The target is an archaeal HTH marR-type domain-containing protein.

Target sequence: MKKRESLVLDEKDDKAVQIFTDLGMPKNMAKTLLYLSQVPECKSVDIEQCANMRQPEVSNTINELRRRGWVKKRDLKKKSKGRPIHIYKPTTNLSEIIKTFEQEKLKEIECVKNDISELKNIIASR

Starting nanobody (VHH), numbered sequentially along the chain: QVQLVESGGGLVQPGGRLRLSCAASGFDFSDYEMQWYRQSPGTERELVAAIFPINGATDYGDSVKGRFTISRDNAKTTVYLEMNSLKPEDTATYYCSADYMDKKYWGRGTQVTVSS

The two are predicted to dock like this:
């Protein structure tokens, strides 16, 4: 009997998380994106459980994902009194996120090339 | 000091169009998710549209998808809402808001009335 109380992420997802991390994406962000790509929507408690994160880490991760425009927040109509229940959904797919990440990395590479060229010029002029 | 000042509201016939503007000052506009909310008397404030700061992605409430378009101009620190095919149900006070981490700011609102 299979249990579904923990991570949905499989071995391919773990590999993807490692690659994102090697490229500079925080691990919690990568895990959250991989989870969100596999569900239509979620609550913060789902991320806490499936990405194995504490609530303060979930909150910080979600806020950064929202700032980057990769996650949106919606409020559910309340069924009970109290605070609204927040639902999180991806705004785009992983393919578009990877394209954005690629563009950022290519830009960094160009900056490194320019810095190295300038350093060589300085040293050559002594 | 933070200010969000909405303008462009008014009275319009069904099927008409309006363009709302929200001029922002007193914070680093380019870091903020900008949003439009609306509220009719006796109802809760509801999200109409949002636009994200870095990639410019947008999100719309189900009732306005395909009719409303949110945009932003970071150089002018202004967010816009183009409202087309207006219906009487769109009658509300429209509020601009700015959201960054744990900070959320609200404008005073502008009235939109759709009536024949």

All structures and binding effects here are computed estimates that only experiments could confirm.

## Mutant 1: positions 31 and 53

Here's the takeaway for D to G at position 31 and P to K at position 53: predicted binding deteriorates relative to the starting nanobody, our first baseline. In that baseline, both residues meet the target's R67, D31 through a salt bridge and P53 through packing.

The mutant has no reliable pose. Glycine removes a negative charge and lysine adds a positive one beside an arginine, a plausible reason for the loss. Neither mutation is kept.

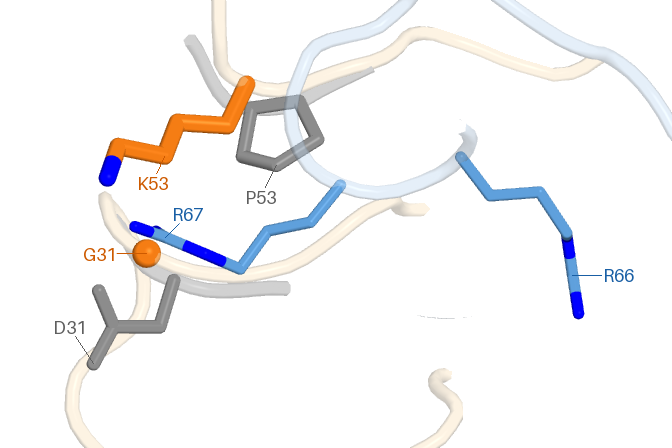
D to G at position 31 and P to K at position 53 are overlaid on the baseline pose, with old side chains gray, new ones orange, and target residues R66 and R67 blue. Each close-up shows one of several predicted models, with close polar atoms joined by dashes; a bond that most other predictions lack is treated as absent in the text.

## Mutant 2: positions 31 and 100

If we change D to L at position 31 and Y to P at position 100, binding is expected to be poorer. Leucine cannot form D31's salt bridge to the target's R67, and proline lacks the aromatic ring that Y100 rests against the same arginine. No convincing complex emerges, so the two effects can't be separated. The baseline stays.

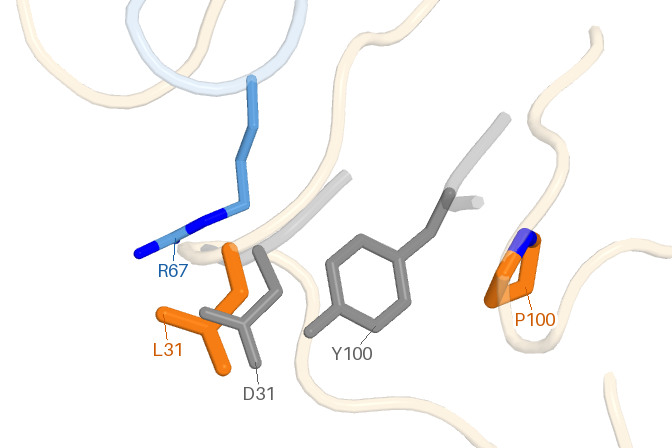
D to L at position 31 and Y to P at position 100 are overlaid on the baseline pose beside target R67.

## Mutant 3: positions 28 and 57

Modelled with the target, the mutant with D to T at position 28 and A to I at position 57 appears to be a stronger binder. Position 28 has no lasting contact before or after. In CDR2, A57 only grazes the target's loop residue G69, whereas I57 packs against it. Glycine leaves its backbone exposed, and a larger nonpolar side chain may cover that surface better.

The binder's D31 also gains a backbone hydrogen bond to target R67, while its N55 lets go of target G69 and its F52 of target V71. Either mutation could contribute, and both enter the baseline.

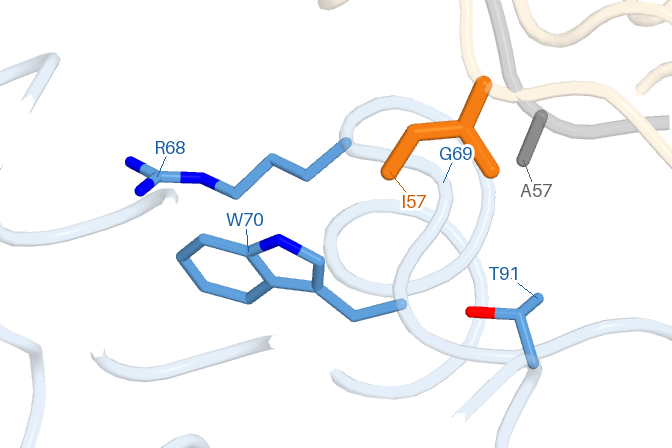
A to I at position 57 is shown with target R68, G69, W70 and T91.

## Mutant 4: positions 30 and 59

Given S to D at position 30 and D to Y at position 59, predicted binding is greatly diminished. The binder's S30 only brushes target R67, but its D59 forms salt bridges with K72 and R74 on a target strand. Tyrosine has no charge to offer that pair, which may be why the mutant finds no dependable pose. Both mutations are dropped.

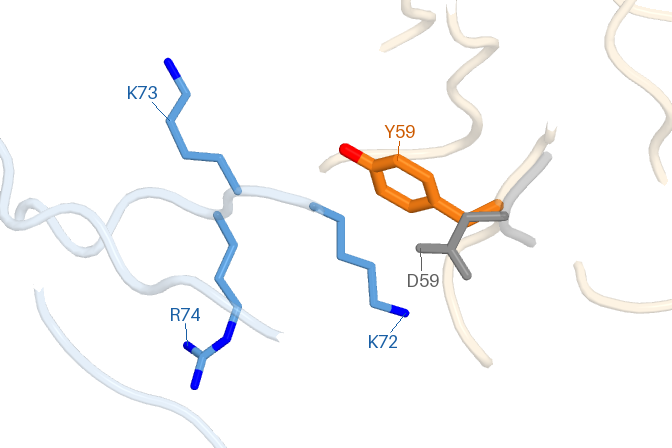
D to Y at position 59 is shown with target K72, K73 and R74.

## Mutant 5: positions 31 and 55

Changing D to E at position 31 and N to F at position 55 is predicted to make the binder stickier. In the baseline, N55 hydrogen-bonds to the target's R68 backbone and E104, and touches its T100. F55 trades those hydrogen bonds for packing against target R68, W70, T100 and E104. An aromatic ring suits a tryptophan and the carbon stems of charged side chains.

Meanwhile, E31 only skims target R67, giving up D31's salt bridge and hydrogen bond, and the binder's D59 loses its bridge to target R74. The new packing may outweigh these losses in this pose. This mutant becomes the baseline.

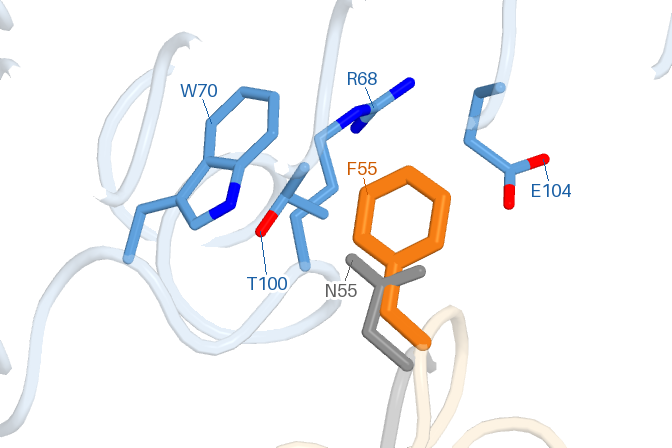
N to F at position 55 is shown with target R68, W70, T100 and E104.

## Mutant 6: positions 54 and 100

The takeaway for I to G at position 54 and Y to P at position 100 is that predicted binding improves. I54 lies against target R67 and R68, with a backbone hydrogen bond to R67, and Y100 also leans on R67. Neither replacement keeps a steady contact, and the pose shifts.

The binder's E33 switches its salt bridge from target R66 to R74. Its F52 and P53 gain packing on target K72 and G69 respectively, while F52 leaves target R66 and F55 leaves target R68. Removing bulk perhaps lets the nanobody settle more comfortably. Both mutations carry forward.

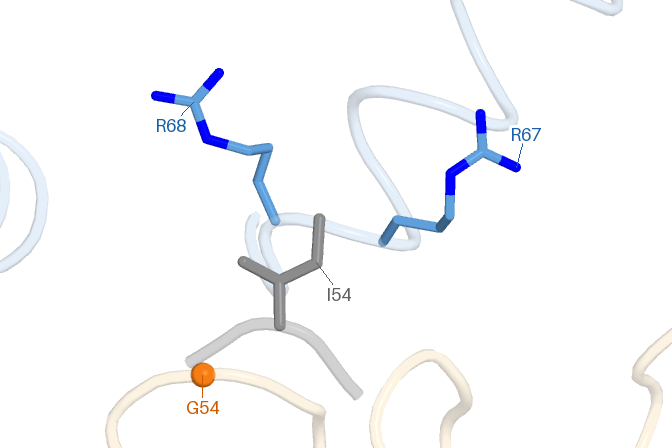
I to G at position 54 is shown with target R67 and R68.

## Mutant 7: positions 57 and 100

If we change I to R at position 57 and P to L at position 100, binding is expected to be far poorer. In the shifted baseline, I57 nestles against target T91, T92 and T100, while the binder's P100 has no regular partner. The mutant can't be placed with confidence. A long, charged arginine may fit the threonine patch badly, and losing proline may reshape CDR3. The baseline stands.

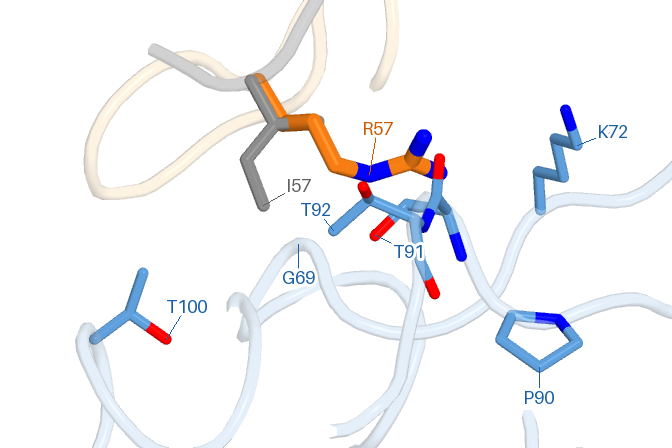
I to R at position 57 is overlaid on the baseline pose near target T91, T92 and T100.

## Mutant 8: positions 31 and 59

The mutant with E to Q at position 31 and D to Y at position 59 is modelled as a much weaker binder. In the baseline, E31 rests on target R67, and D59 again bridges both K72 and R74 of the target. The mutant removes both acids and has no trustworthy pose, so it is discarded. Tyrosine at 59 has now fared badly alongside two different mutations, suggesting that the aspartate matters.

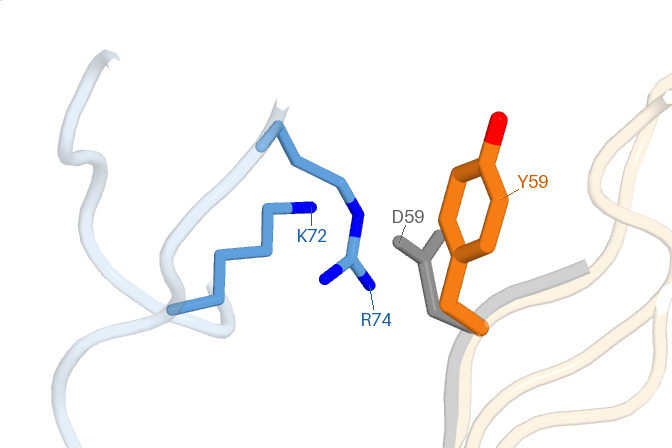
D to Y at position 59 is overlaid on the baseline pose beside target K72 and R74.

## Mutant 9: positions 53 and 102

Given P to T at position 53 and D to Q at position 102, expected binding falls sharply. The baseline's P53 sits against target R67 and G69, and its D102, in CDR3, forms salt bridges with target R66 and K73. Glutamine cannot supply that charge, and threonine may loosen CDR2. Either could explain the lack of a clear pose, and neither is kept.

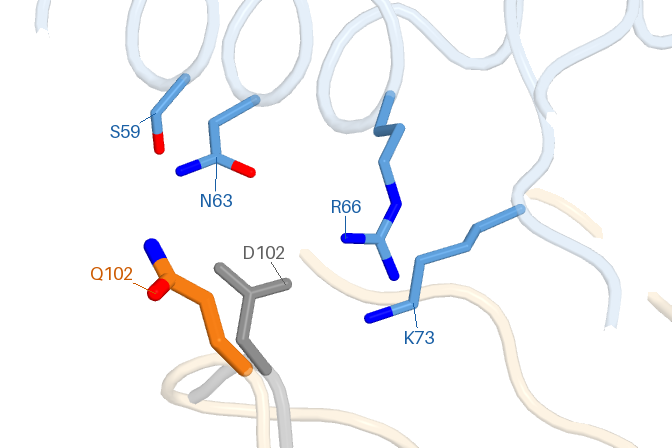
D to Q at position 102 is overlaid on the baseline pose near target S59, N63, R66 and K73.

## Mutant 10: positions 31 and 55

Changing E to M at position 31 and F to Y at position 55 is predicted to make the binder far less sticky. The baseline's E31 touches target R67, and its F55 now lies along a target helix at T100, Q103 and E104. Tyrosine's hydroxyl may be hard to accommodate, or the lost charge at 31 may matter. Without a reliable mutant pose, the contacts can't tell us which. The baseline is unchanged.

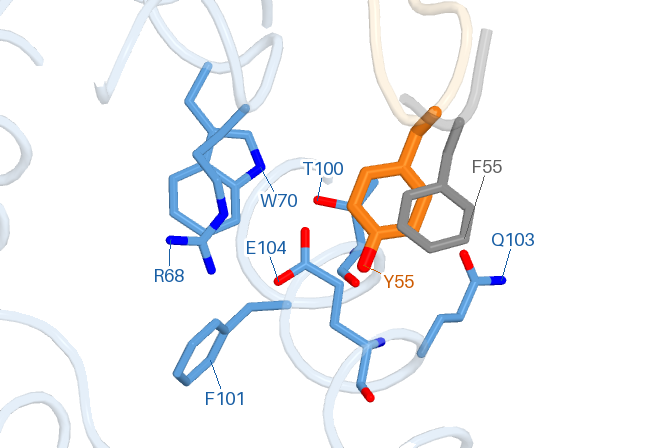
F to Y at position 55 is overlaid on the baseline pose near target W70, T100, Q103 and E104.

## Mutant 11: positions 54 and 57

Here's the takeaway for G to I at position 54 and I to A at position 57: predicted binding deteriorates badly. Both restore starting residues, yet no convincing complex forms. Alanine is probably too short to replace I57 against target T91, T92 and T100, while isoleucine adds bulk where G54 makes no steady contact. Both reversals are rejected.

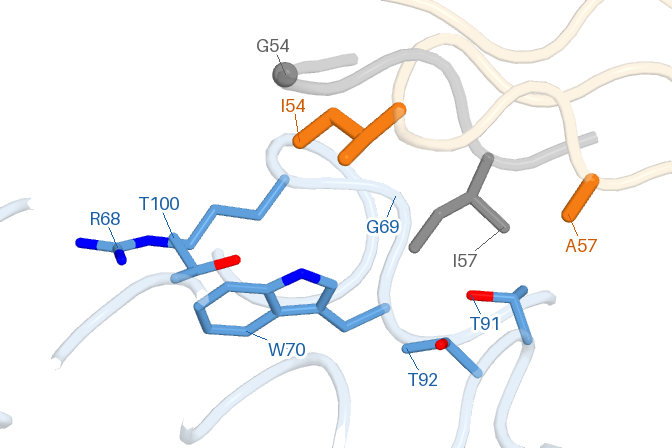
G to I at position 54 and I to A at position 57 are shown with target R68, G69, W70, T91, T92 and T100.

## Mutant 12: positions 100 and 101

If we change P to D at position 100 and M to L at position 101, binding is expected to be much poorer. Neither baseline residue consistently touches the target, and the mutant's pose is uncertain, so contacts don't explain this result. The pair might shape CDR3 for the neighbouring acids, D99 and D102. We keep the baseline.

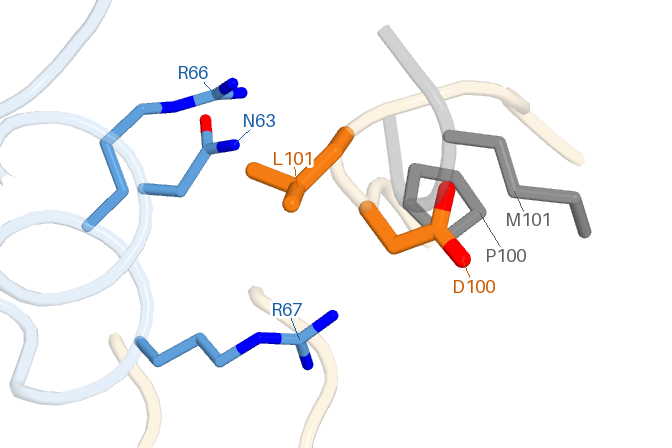
P to D at position 100 and M to L at position 101 are shown with target N63, R66 and R67.

## Mutant 13: positions 59 and 102

Modelled with the target, the mutant with D to S at position 59 and D to P at position 102 looks like a far weaker binder. D59 pairs with target K72 and R74, and D102 with target R66 and K73. Neutral replacements can make none of those salt bridges, a likely reason that no dependable pose appears. Neither is adopted.

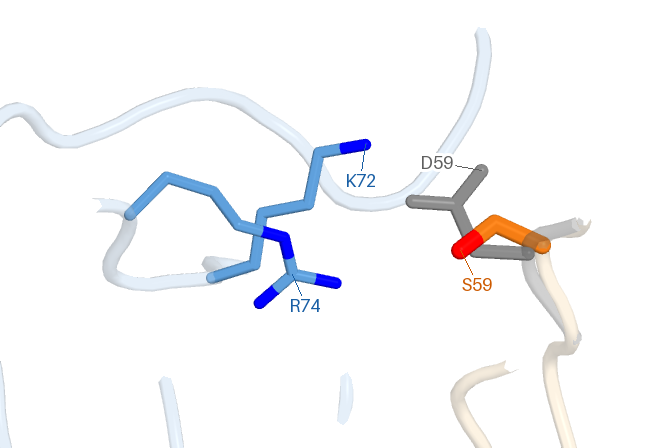
D to S at position 59 is overlaid on the baseline pose beside target K72 and R74.

## Mutant 14: positions 31 and 102

Given E to Q at position 31 and D to S at position 102, predicted binding is severely diminished. E31 lies against target R67 and D102 bridges target R66 and K73, whereas the mutant has no clear placement. Both replacements are polar, which suggests that polarity without charge is not enough for this basic surface. The baseline holds.

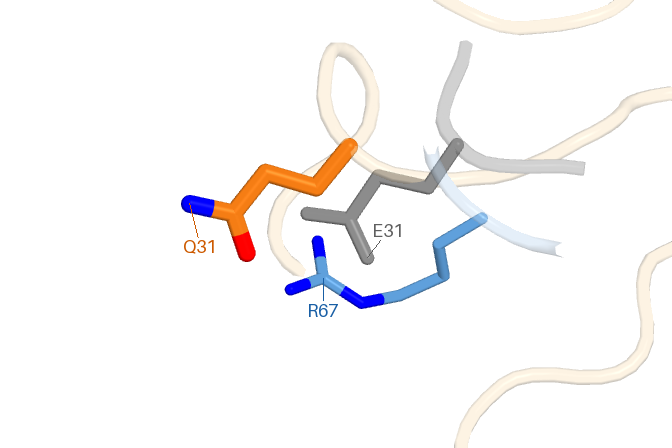
E to Q at position 31 is shown with target R67.

## Mutant 15: positions 57 and 59

Changing I to L at position 57 and D to W at position 59 leaves the modelled binder much less sticky. It also adopts a different pose. Position 57 moves from the target's threonines to its F101 and K105. W59 packs against target R68 and W70 and hydrogen-bonds to the R68 backbone. These contacts apparently fail to make up for the old ones, including the salt bridges to target K72 and R74. The mutant is set aside.

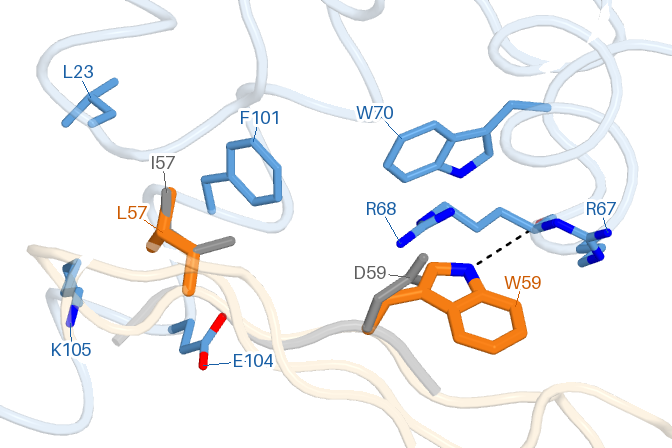
I to L at position 57 and D to W at position 59 are shown near target R68, W70, F101 and K105, with the old binder laid onto the new pose.

## Mutant 16: positions 31 and 55

The takeaway for E to D at position 31 and F to N at position 55 is that predicted binding holds about steady. D31 rests on target R67 as E31 does. N55 replaces the ring's packing on target T100, Q103 and E104 with a hydrogen bond to T100. This undoes mutant 5 at little apparent cost, so that earlier gain may have depended on the earlier pose. The baseline is retained.

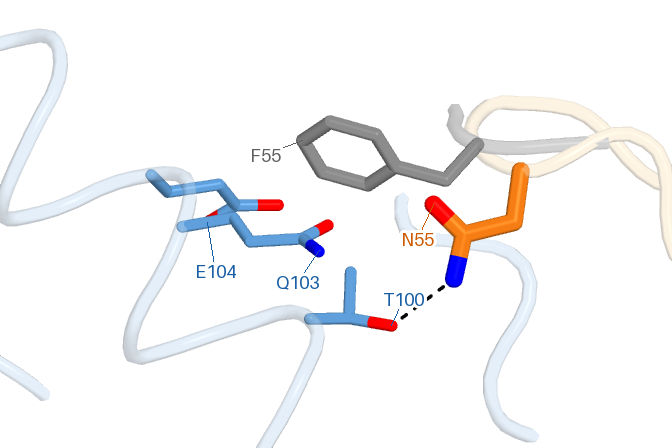
F to N at position 55 is shown with target T100, Q103 and E104.

## What the predictions favor

The best design is mutant 6: QVQLVESGGGLVQPGGRLRLSCAASGFTFSEYEMQWYRQSPGTERELVAAIFPGFGITDYGDSVKGRFTISRDNAKTTVYLEMNSLKPEDTATYYCSADPMDKKYWGRGTQVTVSS

It carries T28, E31, G54, F55, I57 and P100. It is predicted to bind far better than the starting nanobody, with moderate confidence in the modelled interface.

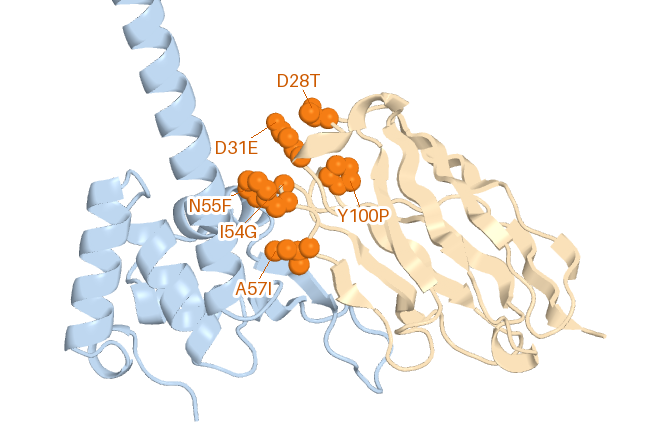
The final complex shows the target in pale blue and the binder in pale orange, with side chains that differ from the start as orange spheres.

The predictions favor acids facing this target's basic residues. The binder's D59 pairs with target K72 and R74, its E33 with R74, and its D99 and D102 with R66 and K73. Position 31, beside target R67, accepts D or E. Every mutant that removes the acid at 31, 59 or 102 fares worse, although mutations always come in pairs, so individual roles are inferred.

They also favor nonpolar packing from CDR2: F52 against target G69, K72 and T91, P53 against target R67 and G69, and I57 on the target's threonine patch. The framework's L47 adds packing on target R74. Position 55 can meet the target helix with either a phenylalanine ring or an asparagine hydrogen bond.

Finally, the predictions favor keeping G54, P100 and M101, which may help through loop shape. The changes to avoid are neutralizing the interface acids, putting positive charges at 53 or 57, and trading the aspartate at 59 for aromatic bulk.